# Fitting a nanobody to a Methylobacterium DUF6894 protein

The target, a DUF6894 family protein from an unclassified Methylobacterium, poses a problem of mixed chemistry. The site spreads over strands and loops, where tryptophan, methionine, isoleucine and proline sit among acidic and basic side chains. A binder has to cover the greasy parts without stranding the polar groups beside them.

Target sequence, possibly one domain of the protein: MRYFFDVHAGSLSDWDDVGIFVKDLDDAVSHATYMLAVVLGDIDRLGGDRHAVIMIRDSSGIPIATVKGHGREEPRVIFSLRR

Starting nanobody (VHH): QVQLVESGGGLVQAGGSLRLSCAASGFTSNSYVAYWYRQAPGKEREWVAAIGASNGITRYADSVKGRFTISRDNAKNTVYLQMNSLKPEDTAVYYCNVLDLSSDDPQNNYWGQGTQVTVSA

Here is the predicted structure of the unmutated complex.
Amino acid sequence: MRYFFDVHAGSLSDWDDVGIFVKDLDDAVSHATYMLAVVLGDIDRLGGDRHAVIMIRDSSGIPIATVKGHGREEPRVIFSLRR
Amino acid sequence: QVQLVESGGGLVQAGGSLRLSCAASGFTSNSYVAYWYRQAPGKEREWVAAIGASNGITRYADSVKGRFTISRDNAKNTVYLQMNSLKPEDTAVYYCNVLDLSSDDPQNNYWGQGTQVTVSA
Repeated sequence: MRYFFDVHAGSLSDWDDVGIFVKDLDDAVSHATYMLAVVLGDIDRLGGDRHAVIMIRDSSGIPIATVKGHGREEPRVIFSLRR
Repeated sequence: QVQLVESGGGLVQAGGSLRLSCAASGFTSNSYVAYWYRQAPGKEREWVAAIGASNGITRYADSVKGRFTISRDNAKNTVYLQMNSLKPEDTAVYYCNVLDLSSDDPQNNYWGQGTQVTVSA
């Protein structure tokens, strides 16, 4: 399955135009959690506000989940409501 | 509660223009990312455009590049989609979607109910 991983941190927005092939949504969440750790680590090194969101979009570009980091809290996975 | 209301849809001839609006309420800040999606009858919903929390950072689907422009007015908490050079293939229900970047929300992604755009040959 191909998923897209957008990064939002402060004023940064980086929409993934390429995507990554992974087995399933669980693997996509794991990948996003890794990306979040990298992003939060970069923010720590720069002295910024430790806050970021990774949006997971399906192969059609539809939001399906986010992984959020804020401060020292454990990452939260939030699944999107679909219409 | 967060609510998104789209407006500005209608019937237009090919080559015409429309401007869609998405009024966002219930947000306590302008720290959100906004999207336009569309869904034609019998097809899957597809992404059209996105705008980041800071003005000037945008992305477009290839099918609409050069014809559509997403923008936002933070004072009005409103997101716009200017659609020019419309084609019959642009006929769809257009949906606003917002990602709240605030750390305190238990739910962070919201959909509007949609507005119909119909482009006649």

Numbering runs sequentially along each chain and follows no antibody scheme. All structures and outcomes here are computed, with none measured in an assay. Each design is built on the current lead, initially the starting nanobody, and compared with it. Replacements are always in the binder.

## 1. N109A

With N109A in CDR3, the design is a far poorer predicted binder. Asn109 only grazes target Met55, Pro63 and Ser80, and alanine keeps just the faint touch with Ser80. So little contact hardly explains so large a drop, though the amide may help shape the loop. The replacement is dropped.

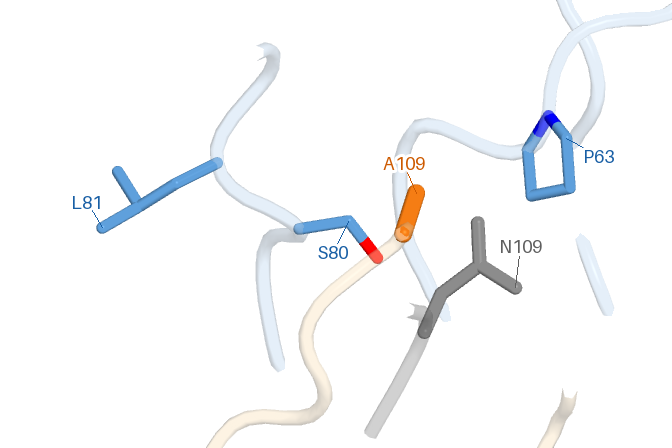
N109A near target Pro63, Ser80 and Leu81, with the old binder laid onto the new pose, the old side chain gray, the new one orange and target residues blue. Only one of the repeated predictions is pictured each time, with dashes for its possible hydrogen bonds; the discussion ignores those that don't recur across predictions.

## 2. V33I

V33I, in CDR1, gives a poorer predicted binder and is not kept. Valine and isoleucine both rest against target His8 and Trp15. The extra carbon finds no new partner, which suggests that valine already fills the space available beside these rings.

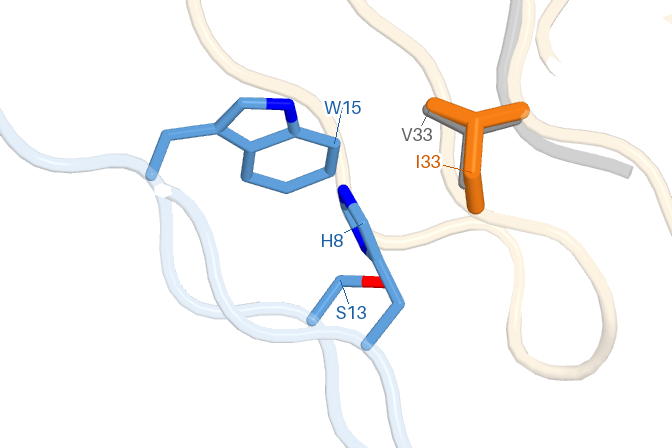
V33I beside target His8, Ser13 and Trp15.

## 3. N97D

The N97D design, altered at the base of CDR3, is a much poorer predicted binder. Either side chain merely brushes target Pro63, but the surroundings shift. Binder Tyr35 moves its hydrogen bond from target Trp15 to His8 and meets target Met55. Binder Tyr37 loses its bond to the target's Gly61 backbone, and binder Ile57 leaves target Trp15. A charge here may disturb how the whole face sits, and Asn97 stays.

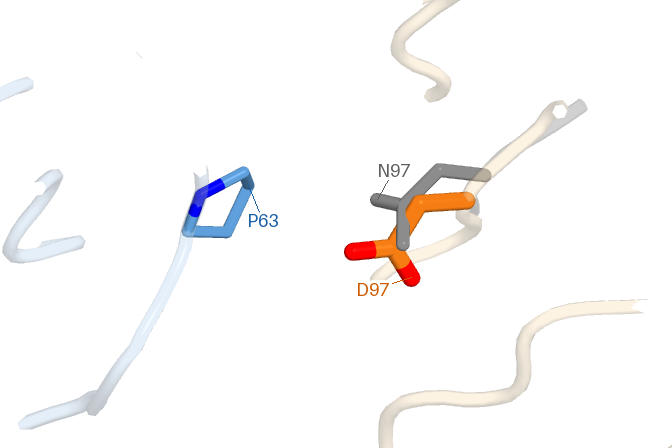
N97D with target Pro63.

## 4. N109R

Replacing Asn109 with arginine makes a far poorer predicted binder. The complex cannot be modelled with confidence, so there are no reliable new contacts to interpret. A long cation might be hard to accommodate near target Met55 and Pro63, but that is conjecture. The current lead stands.

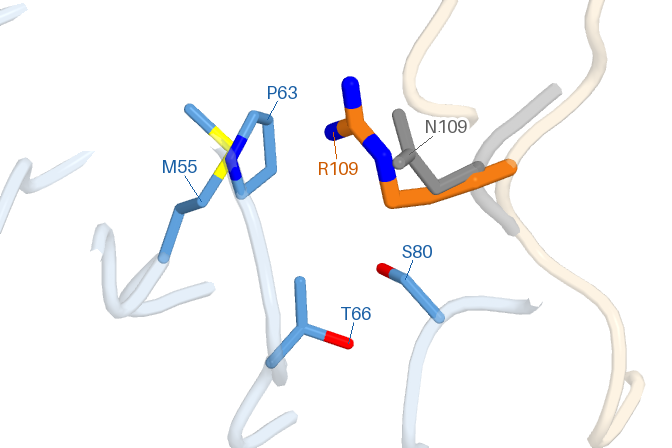
N109R with target Met55, Pro63, Thr66 and Ser80.

## 5. N97A

N97A also yields a much poorer predicted binder and is discarded. Alanine has no consistent contact with the target. Binder Tyr35 again gives up its hydrogen bond to target Trp15 and meets Met55, while binder Trp111 parts from target Arg83. Since a neutral replacement fares as badly as an acidic one, charge cannot be the whole story. The Asn97 amide probably supports the binder's own structure.

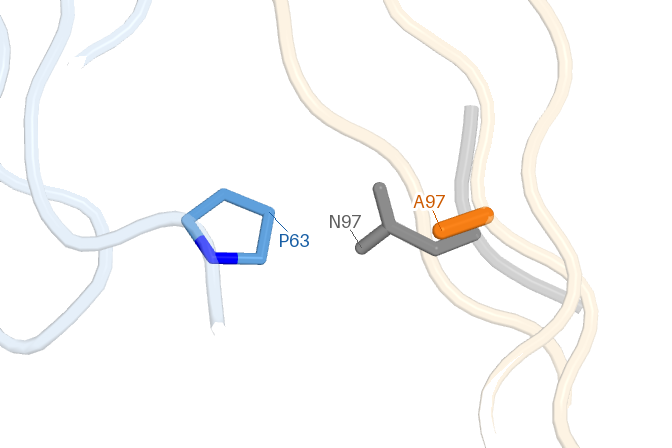
N97A near target Pro63.

## 6. N109L

The design carrying N109L is a poorer predicted binder, though the loss is smaller than with alanine or arginine. Leucine settles against target Met55 and Pro63, which asparagine only skims, and binder Tyr35 gains contacts with target His8 and Met55. Hydrophobic contact may partly compensate for losing the amide, but Asn109 is retained.

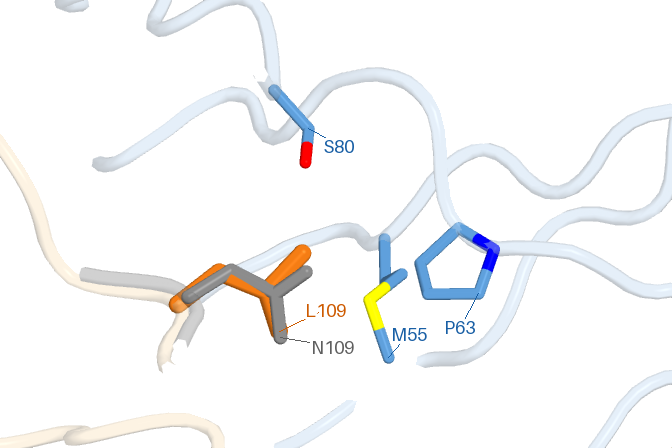
N109L beside target Met55, Pro63 and Ser80.

## 7. Q107Y

Q107Y, in CDR3, produces a poorer predicted binder. Glutamine lies against target Leu81, and tyrosine does the same without adding a partner. An aromatic ring seems a reasonable match for leucine, and the contacts do not explain the decline. Gln107 remains.

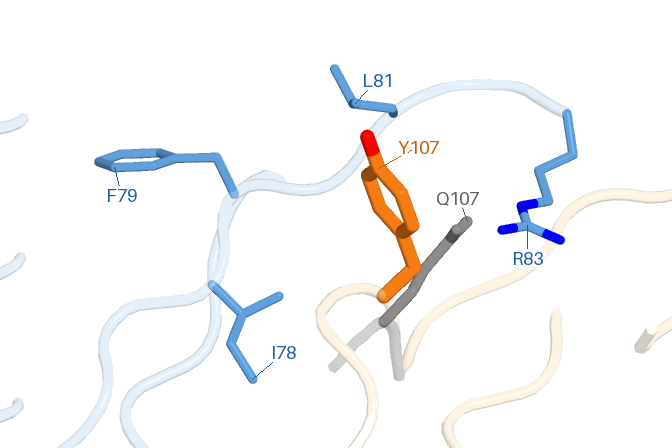
Q107Y with target Ile78, Phe79, Leu81 and Arg83.

## 8. S29F, V33I and A53P

Combining S29F and V33I in CDR1 with A53P in CDR2 gives a far poorer predicted binder. In the current lead, Ser29 has no stable target contact, Val33 meets target His8 and Trp15, and Ala53 lightly touches target Ser13. The new complex has no trustworthy placement. V33I is unfavorable alone, but any added cost of an exposed phenylalanine or a backbone-restricting proline cannot be separated out. None is kept.

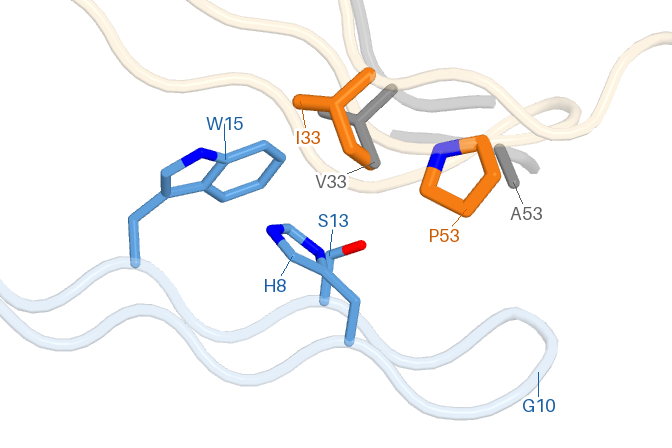
V33I and A53P with target His8, Gly10, Ser13 and Trp15.

## 9. R59Y

With R59Y in CDR2, the nanobody is a much poorer predicted binder. Arg59 lies along target Trp15 and forms a salt bridge with target Asp17. Tyrosine could in principle cover the indole, but it has no positive charge to offer the carboxylate. That is a plausible cause, although the new pose is too uncertain to confirm it. The replacement is rejected.

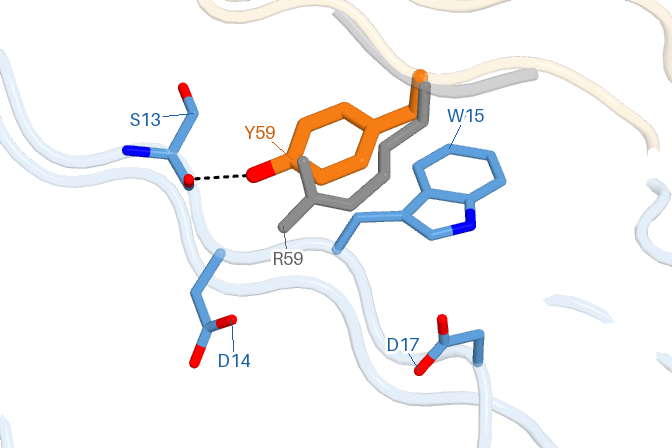
R59Y near target Ser13, Asp14, Trp15 and Asp17.

## 10. I51V

I51V, also in CDR2, is about as good a predicted binder as the current lead. Both side chains make only glancing contact with target Trp15, so trimming a carbon apparently matters little. Ile51 is left in place.

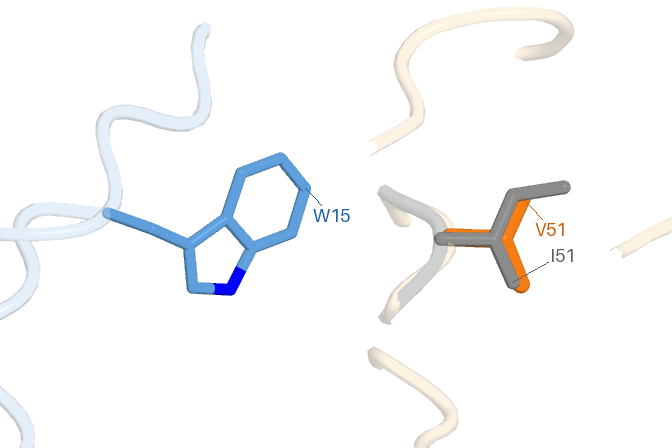
I51V with target Trp15.

## 11. R59K

The R59K design is a better predicted binder and becomes the current lead. Lysine preserves arginine's contact with target Trp15 and its salt bridge to Asp17, and it also fits closely against that aspartate. Taken with the tyrosine result, this suggests that the position needs a cation, with the slimmer lysine fitting more comfortably.

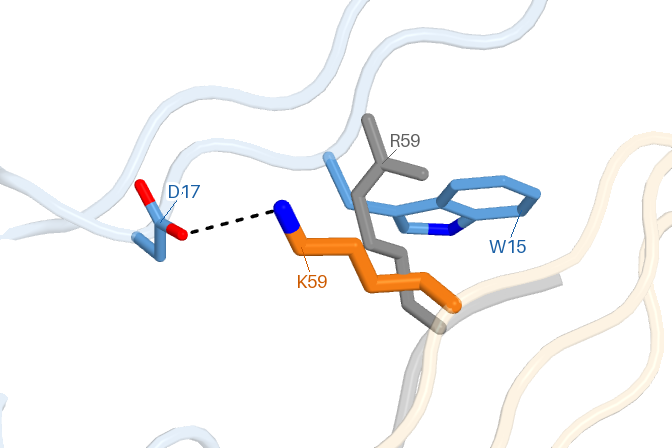
R59K beside target Trp15 and Asp17.

## 12. L99Y

L99Y, in CDR3, results in a poorer predicted binder. Leucine sits on target Met55. Tyrosine keeps that contact, reaches target Pro63, and hydrogen-bonds to target Thr66 and Ser80. Other contacts form too, but binder Val33 leaves target Trp15, binder Tyr37 leaves target Pro63, and binder Glu44 loses its hydrogen bond to target Ser60. The larger ring may win its local contacts by displacing the rest of the binder. Leu99 stays.

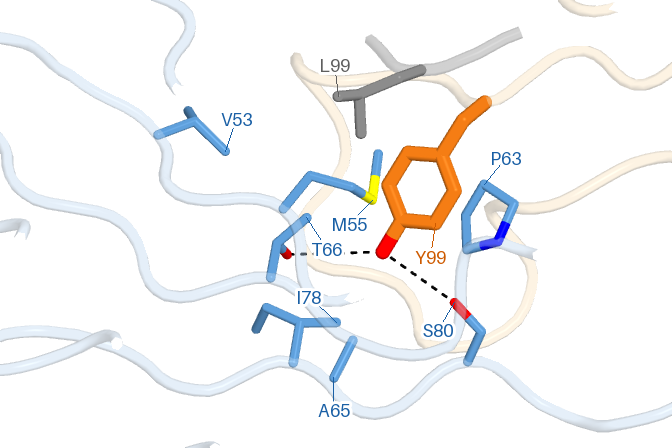
L99Y among target Met55, Pro63, Thr66 and Ser80.

## 13. A53T, I57K and N109M

Together, A53T and I57K in CDR2 and N109M in CDR3 make a poorer predicted binder. Thr53 skims target Gly10 and Ser11 instead of Ser13. Lys57 keeps isoleucine's contact with target Trp15, and Met109 touches target Pro63, as asparagine does in the current lead. Binder Tyr35 gains target His8 and Met55, while binder Val33 and Trp111 lose target Trp15 and Arg83, respectively. The result agrees with the other position 109 designs, but no single replacement can be blamed. All are dropped.

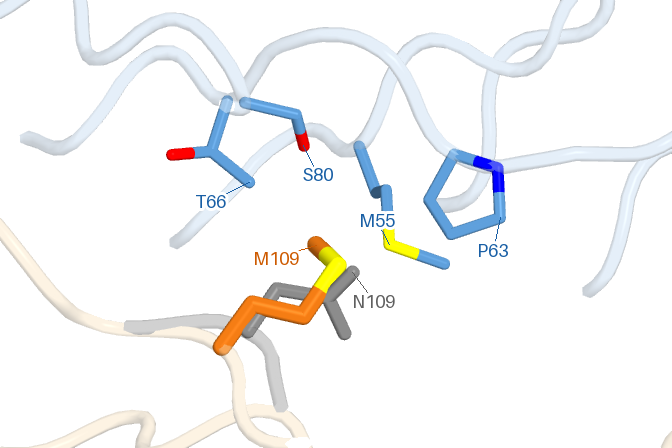
N109M with target Met55, Pro63, Thr66 and Ser80.

## 14. S102R

Introducing S102R into CDR3 gives a better predicted binder. Serine scarcely reaches target Lys68, whereas arginine forms a salt bridge with target Asp49 and lies against target His51. Binder Asn109 also gains a hydrogen bond to target Ser80. The likely benefit is that a long cation reaches an acid that serine cannot. This design, carrying R59K and S102R, is now the current lead.

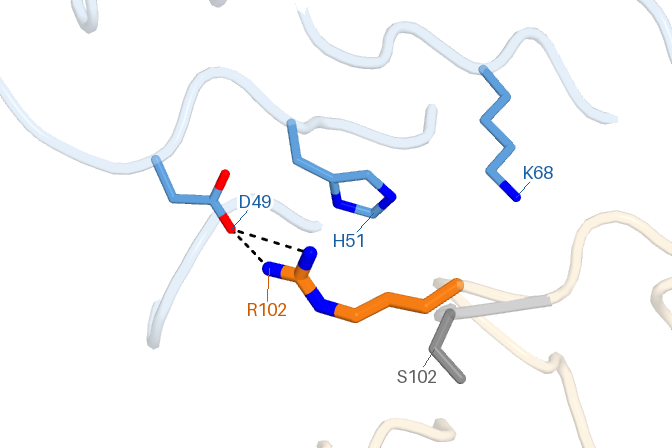
S102R with target Asp49, His51 and Lys68.

## 15. Y35R, A50G and Q107F

The design with Y35R in CDR1, A50G in CDR2 and Q107F in CDR3 is a far poorer predicted binder. Arg35 still touches target Trp15 but exchanges tyrosine's hydrogen bond to it for one to target His8. It forms a salt bridge with target Asp6, yet also approaches the like charge of target Arg57.

Gly50 largely gives up alanine's contact with target Trp15, and binder Ile57 trades its snug fit there for a backbone hydrogen bond. Phe107 meets target Leu81 just as glutamine does. Repulsion and thinner coverage of the tryptophan could both contribute, and none of these replacements is kept.

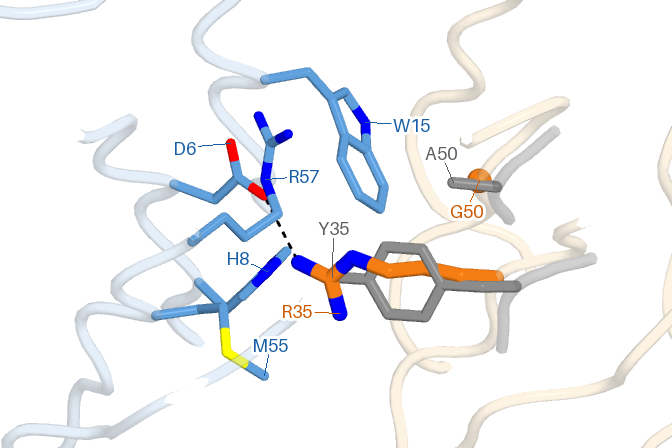
Y35R and A50G with target Asp6, His8, Trp15, Met55 and Arg57.

## 16. Y35M, A53Q and P106D

Y35M in CDR1, A53Q in CDR2 and P106D in CDR3 together give a better predicted binder. Met35 loses tyrosine's hydrogen bond to target Trp15 and only brushes that residue and Pro63. Gln53 hydrogen-bonds to the target's Gly10 backbone, beyond alanine's reach. Asp106 forms a salt bridge with target Arg76, which proline hardly contacts.

Binder Lys59 also gains a hydrogen bond to the target's Trp15 backbone, while binder Val33 and Ser54 lose contact with target Trp15 and Ser11, respectively. The new polar pairings may outweigh the losses, but the credit belongs to the set. All three replacements pass into the current lead.

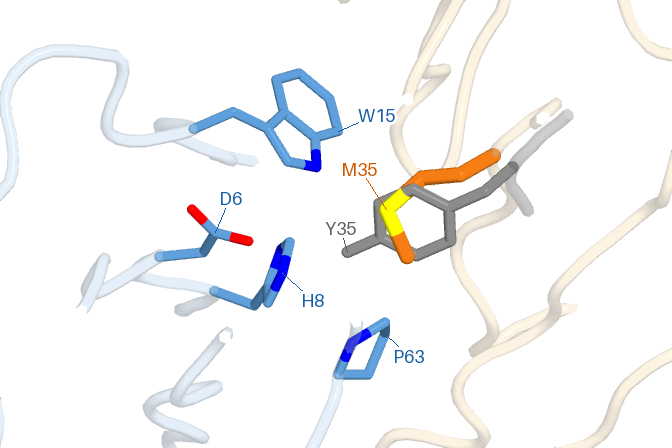
Y35M with target Asp6, His8, Trp15 and Pro63.

## 17. R102K, D105G and N108I

Making R102K, D105G and N108I in CDR3 leaves a poorer predicted binder. Lys102 preserves arginine's contacts with target Asp49 and His51, and Gly105 keeps the backbone hydrogen bond to target Arg76. Ile108 touches target Thr66 and Ile78 but cannot make asparagine's hydrogen bond to Thr66, and binder Leu99 loses contact with that threonine. The missing bond or a floppier loop could be responsible, though neither is tested alone. The current lead is unchanged.

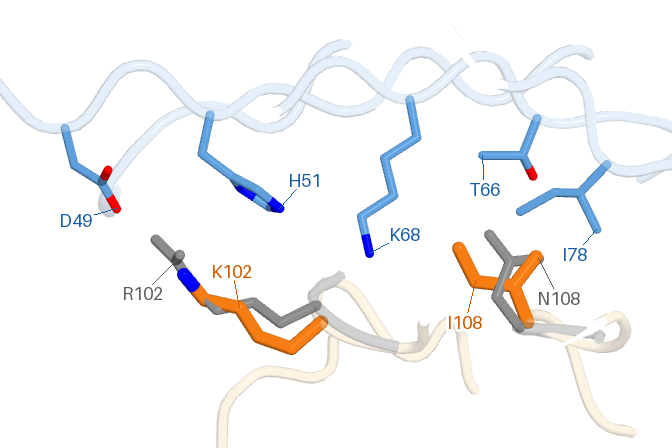
N108I and R102K with target Asp49, His51, Thr66, Lys68 and Ile78.

## The resulting nanobody

Design 16 is the best overall, carrying Y35M, A53Q, R59K, S102R and P106D. It is a far better predicted binder than the starting nanobody, and its interface is modelled with confidence.

Final sequence: QVQLVESGGGLVQAGGSLRLSCAASGFTSNSYVAMWYRQAPGKEREWVAAIGQSNGITKYADSVKGRFTISRDNAKNTVYLQMNSLKPEDTAVYYCNVLDLRSDDDQNNYWGQGTQVTVSA

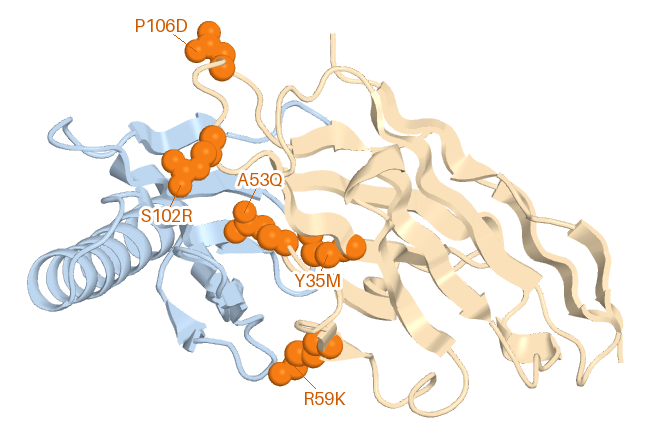
The whole final complex, with the target pale blue, the binder pale orange and side chains that differ from the start as orange spheres.

## What this target wants from a binder

The predictions favor modestly sized hydrophobic side chains over the nonpolar patches. Binder Ala50 and Ile57 cover target Trp15, Val33 meets target His8, Leu99 covers target Met55, and Leu101 lies against target His8 and Val53. Binder framework residues Tyr37, Arg45 and Trp111 gather around the target's Ile62 and Pro63, with Tyr37 and Glu44 hydrogen-bonding to the same loop.

Around these patches, the predictions favor complementary charges. The clearest cases are binder Lys59 for target Asp17 and binder Arg102 for target Asp49, each supported by a single replacement. In the final model, binder Asp104 and Asp106 also pair with target Lys68 and Arg76, while binder Gln53 and Asn108 hydrogen-bond to target Gly10 and Thr66. Their individual contributions are untested.

The predictions argue against replacing binder Asn97 or Asn109, slight as their starting contacts look, and against removing the positive charge at position 59. They also disfavor extra bulk at binder positions 33, 99 and 107, where the larger side chains tried either find no new partner or gain contacts while others are lost across the interface.